The starting design was a 124-residue nanobody against a CpXC domain-containing protein from Bacillota.

Target: MKERMIPVTCPHCGHVFEIKRDTVVIAQMDRVARSRLDDGSYFMHQCQNCKSMFYLYYPFLYRDPKKKFNLVLTEQKSIDNLCEDEQVVLCHSVSQFLLAFKIYDQCLNPKMVLVKKKQLEKKLNRSVKFDYFDMKNHCLWFEDIAVSLTEKECKEILIL

Starting nanobody: EVQLVESGGGLVQPGGSLRLSCAASGRTSTVLLMGWYRQAPGKGRELVAGIEKRSGDTGYADSVKGRFTISRDNAKNTLYLQMNSLRPEDTAVYYCAFSDIYMRYPIEAIFDYWGQGTLVTVSS

Every structure and binding effect below was predicted, not measured. Numbering is sequential along each chain, rather than an antibody scheme.

The nanobody's CDR3 lay along a target strand, with D100 and Y102 making backbone hydrogen bonds to the target's S148 and A146. Y102 also rested on target W141 and M103 on I145. I101 and I110 leaned on K123 in a target helix, and D112 formed a salt bridge with that lysine. From CDR1, T30 contacted target S148 and T150, and L32 covered A146 and S148. In CDR2, R54 hydrogen-bonded to target N137.

Each design was compared with its parent, the best sequence up to that point. Mutations always refer to the nanobody.

## Design 1: L32G

With L32G, the binder was predicted to hold the target far less firmly. The CDR1 leucine had covered target A146 and S148, and with glycine no reliable complex emerged. Removing the side chain probably left that stretch of strand uncovered and loosened the loop.

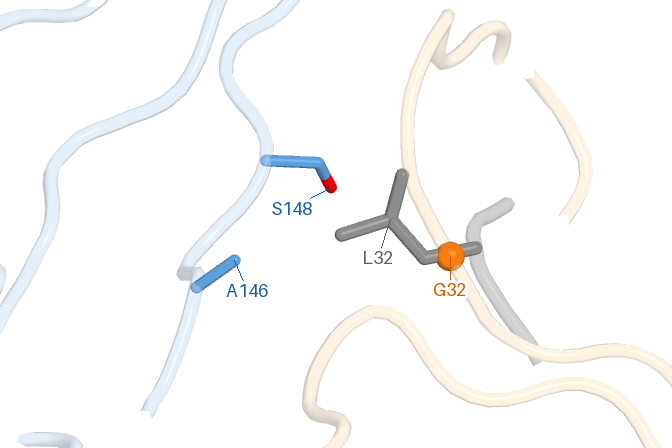
L32G beside target A146 and S148, with the old side chain in gray, the new in orange and target residues in blue. Only one of the repeated predictions is pictured each time, with dashes for its possible hydrogen bonds; some don't hold up in repeat predictions, and the text doesn't count them.

## Design 2: D112G

D112G modified CDR3, and predicted affinity rose. The salt bridge to target K123 disappeared, and glycine made no lasting contact. Elsewhere, L32 gained packing against target C139 and V147, and R54 hydrogen-bonded to H138, while Y102 lost W141. A more flexible loop may have let the binder settle better, outweighing the ion pair. This design became the parent.

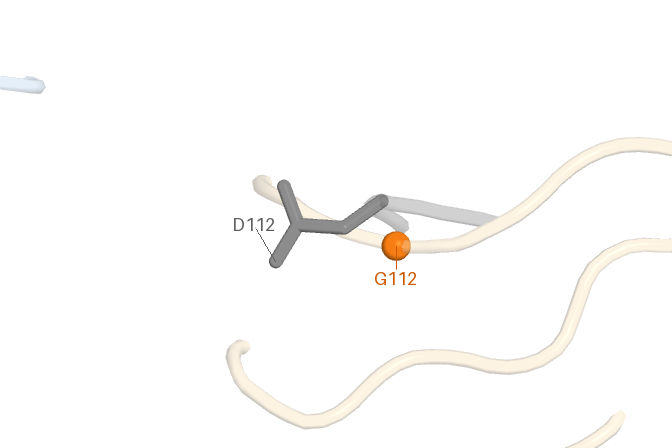
D112G, with the old binder laid onto the new pose and no target residue close enough to draw.

## Design 3: R104P

R104P was likely very detrimental to binding. In the parent, this CDR3 arginine lay against target W141 and made a backbone hydrogen bond with D144. The variant could not be placed confidently. Proline lacks both a backbone NH and the reach to cover a tryptophan, and either could have mattered.

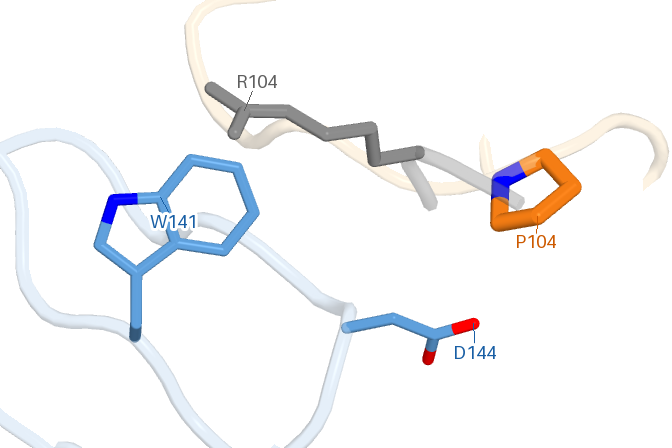
R104P laid onto the parent's pose, near target W141 and D144.

## Design 4: T30H

The model suggested that T30H hindered recognition of the target. Histidine kept the CDR1 backbone hydrogen bond to target S148 but lost threonine's packing on T150. R54 also lost a salt bridge to target E151, although Y102 regained W141. The compact threonine seemed to fit beside this target loop better than a ring did.

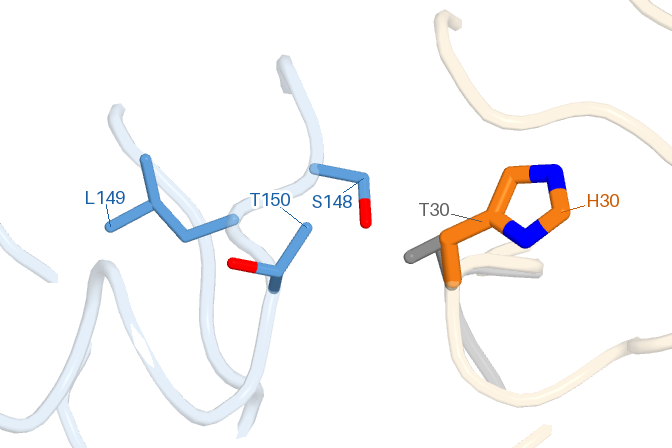
T30H alongside target S148, L149 and T150.

## Design 5: Y102R

The Y102R variant was expected to bind much less tightly than the parent. Tyrosine had both packed against target A146 and paired with its backbone, whereas arginine gave no dependable pose. Arginine can make the same backbone bond, so the flat aromatic side chain was probably what helped seat CDR3.

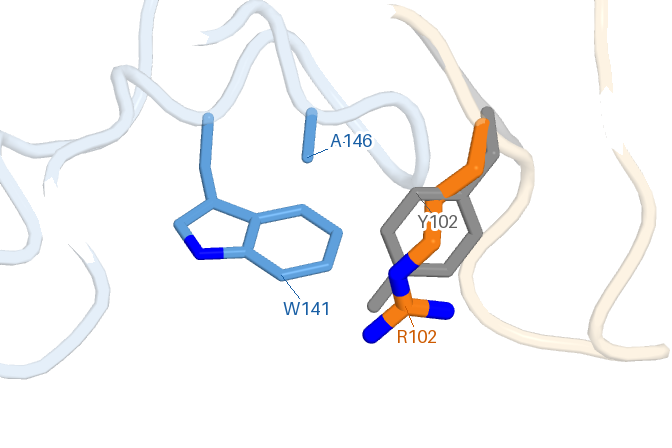
Y102R near target W141 and A146.

## Design 6: L32M

Predicted binding under L32M was severely impaired. Leucine by now touched target C139, A146, V147 and S148, and methionine left the docking uncertain. Since glycine had also fared badly, this spot appeared to need leucine's branched shape as well as hydrophobic bulk.

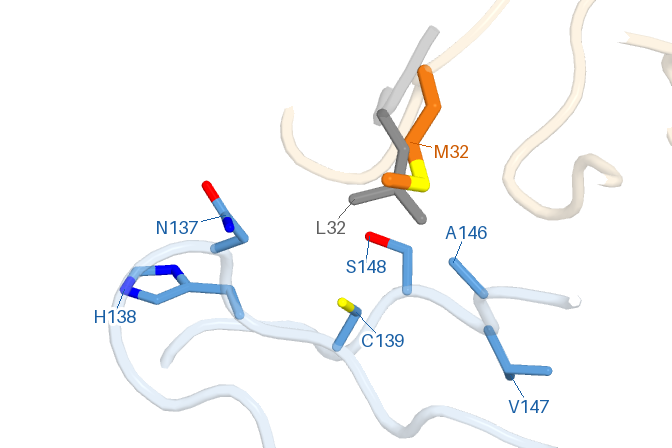
L32M with target N137, H138, C139, A146, V147 and S148.

## Design 7: I101S

With I101S, the modelled hold on the target became far weaker. This CDR3 isoleucine had touched both K123 in the target helix and V147 in the strand. Serine yielded no trustworthy complex, plausibly because it was too small and polar to fill the space between them.

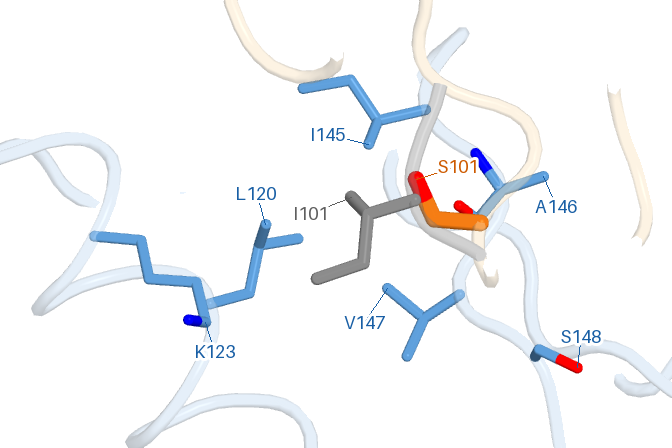
I101S laid onto the parent's pose, among target L120, K123 and I145 through S148.

## Design 8: A109S

A109S added a hydroxyl to CDR3, and computed affinity went up. Neither alanine nor serine touched the target consistently in this comparison, so the contacts did not explain the gain. The new parent carried D112G+A109S.

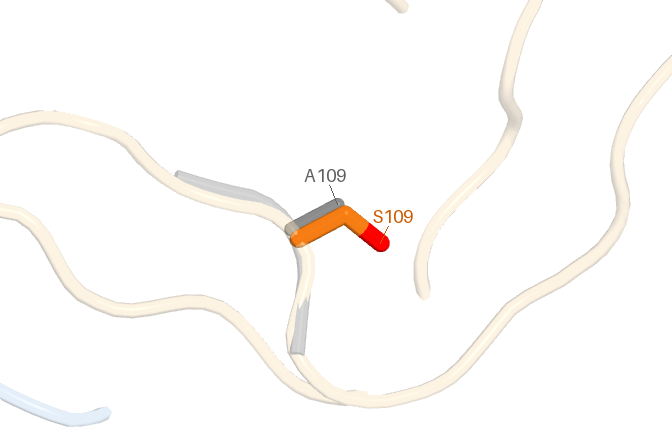
A109S, with no target residue near enough to be shown.

## Design 9: D100N

D100N was likely to be highly unfavorable for binding. The aspartate had paired with target S148 through its backbone, and the asparagine variant had no convincing placement. The two residues are almost the same size, so the charge may have helped hold CDR3 in shape.

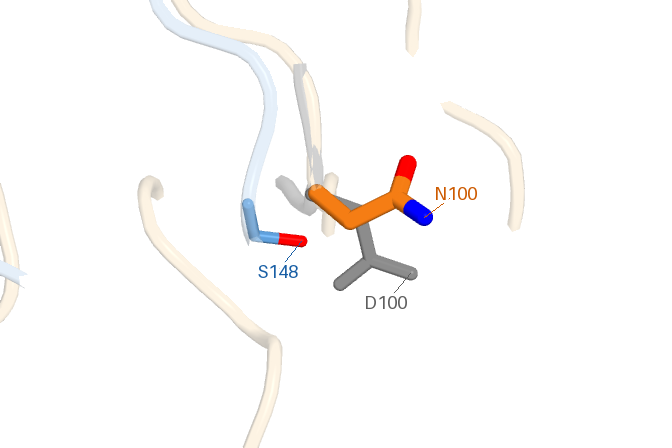
D100N next to target S148.

## Design 10: R104D

The prediction indicated that R104D greatly hindered recognition. Arginine's contacts with target W141 and D144 gave way to an unresolved binding mode. Aspartate is too short to lie across the tryptophan in the same way, and its negative charge near D144 may have added repulsion.

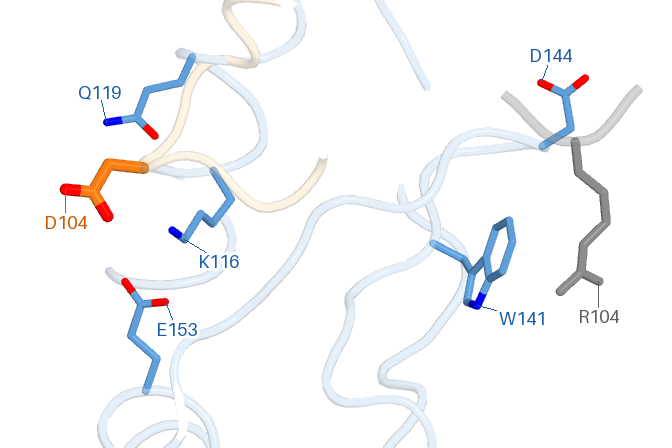
R104D laid onto the parent's pose, with target K116, Q119, W141, D144 and E153.

## Design 11: R104N

The R104N variant was predicted to bind far more weakly than the parent. Again, no credible pose replaced the one with arginine against target W141 and D144. Asparagine is neutral and has a backbone NH, so neither repulsion nor proline's backbone could explain all three results. The common loss was the long, positive side chain, a natural partner for an aromatic ring.

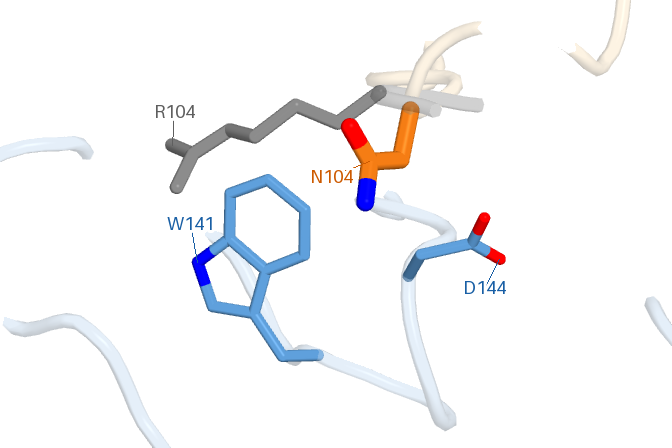
R104N laid onto the parent's pose, beside target W141 and D144.

## Design 12: S55V

Under S55V, modelled binding was impaired. Serine and valine at this CDR2 position both only grazed target N137, so the contacts offered no clear reason. A small polar residue may simply suit this edge of the interface better.

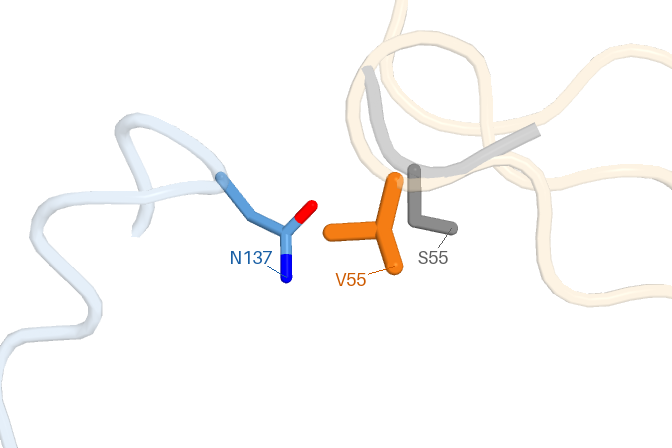
S55V near target N137.

## Design 13: I101W

With I101W, the binder's predicted grip was much poorer. Isoleucine had fitted against target K123 and V147, but tryptophan produced no reliable arrangement. Together with the serine result, this suggested a space of limited size that favored a medium hydrophobic side chain.

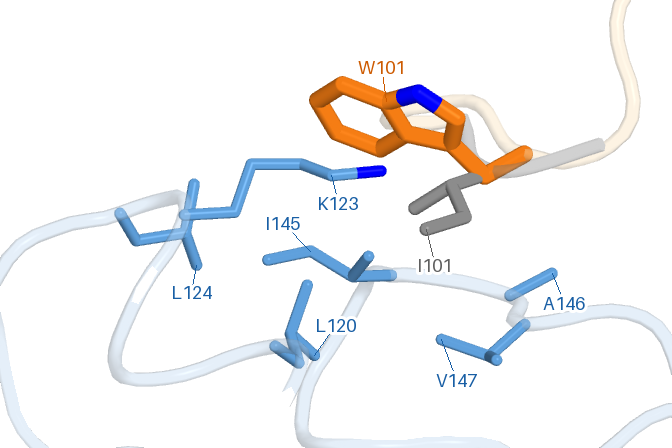
I101W among target L120, K123, L124, I145, A146 and V147.

## Design 14: F111Y

F111Y altered a CDR3 aromatic residue, and predicted affinity rose. Phenylalanine had rested on target K123, while tyrosine had no persistent target contact, and M103 lost its contact with target D144. These losses did not account for the gain, though the hydroxyl might have favored a better loop conformation. The parent became D112G+A109S+F111Y.

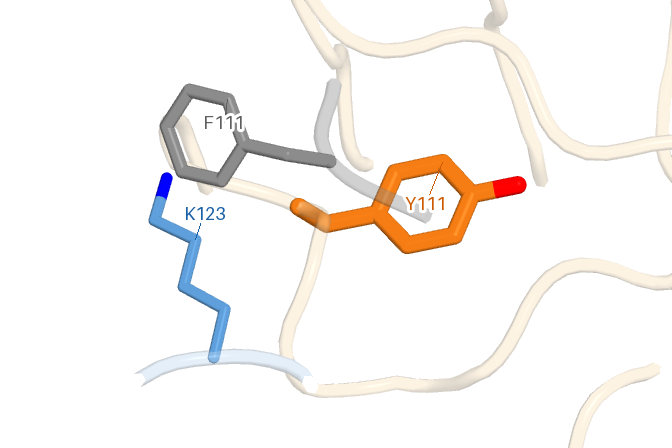
F111Y with target K123.

## Design 15: I110K

I110K was likely very harmful to binding. The CDR3 isoleucine had only brushed target K123 and L124, yet lysine left the pose uncertain. A positive charge near K123 could have been repelled, or the isoleucine may have supported the loop itself.

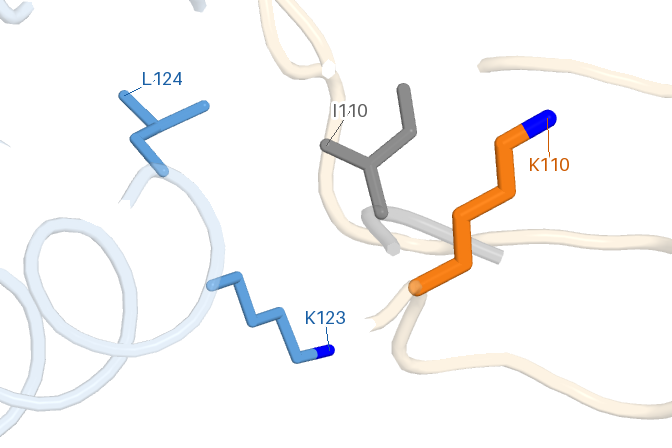
I110K laid onto the parent's pose, near target K123 and L124.

## Design 16: D100N

On the updated parent, the model suggested that D100N strongly hindered recognition. This time asparagine kept the backbone pairing with target S148 and even added another hydrogen bond to it. The target contacts therefore did not explain the drop, which was consistent with a role for aspartate within the binder.

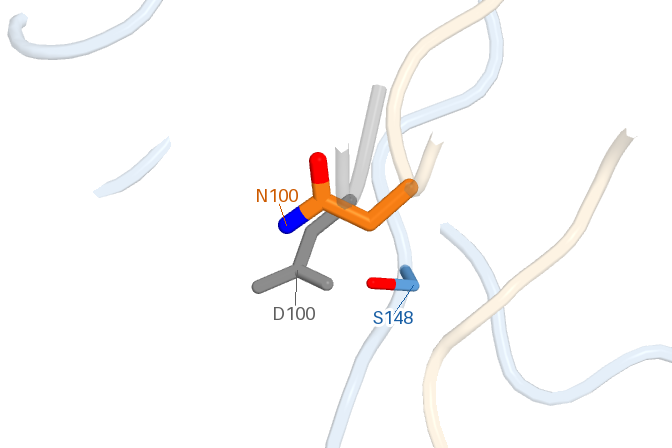
D100N beside target S148.

## Design 17: Y102R

Retested on this parent, Y102R was expected to bind far less tightly. Tyrosine had packed against target W141 and A146 while pairing with the A146 backbone, and arginine again could not be docked with confidence. Two backgrounds now pointed to the value of the ring.

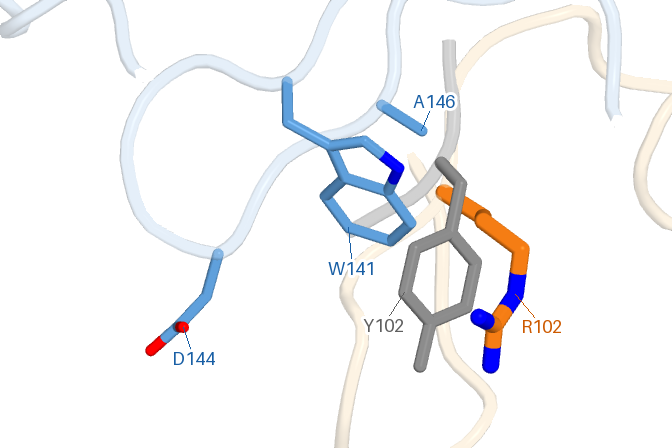
Y102R with target W141, D144 and A146.

## The resulting design

The best design was A109S+F111Y+D112G, with a confidently modelled interface and far better predicted binding than the start.

Final nanobody: EVQLVESGGGLVQPGGSLRLSCAASGRTSTVLLMGWYRQAPGKGRELVAGIEKRSGDTGYADSVKGRFTISRDNAKNTLYLQMNSLRPEDTAVYYCAFSDIYMRYPIESIYGYWGQGTLVTVSS

It kept the backbone pairing with target A146 and S148. Against the target helix, I101 touched L120 and K123, while M103 and I107 touched L124. S109 packed on K123 and hydrogen-bonded to its backbone, contacts not seen when the serine was introduced.

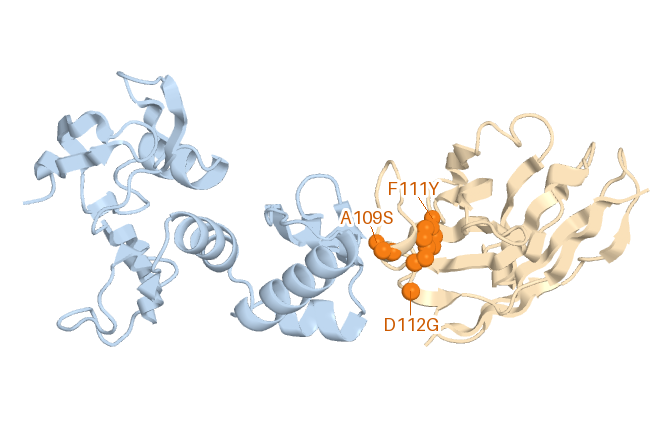
The final complex, with the target pale blue, the binder pale orange and the changed side chains as orange spheres.

## What this target wants

The predictions favored a CDR3 paired with the target's A146–S148 strand, with hydrophobic side chains reaching the neighboring helix. On the binder, that meant aspartate at 100, medium-sized isoleucine at 101, aromatic tyrosine at 102 and long, positive arginine at 104. CDR1 did best with compact threonine at 30 and branched leucine at 32. R54 and M103 also contributed contacts but were never varied.

The models disfavored resizing residues 32 and 101, neutralizing D100, replacing the ring at 102, shortening R104, and placing histidine at 30, valine at 55 or lysine at 110. Even conservative swaps fared badly along the strand. The predicted gains came farther along CDR3, from serine at 109, tyrosine at 111 and glycine at 112, where the salt bridge to target K123 was dispensable.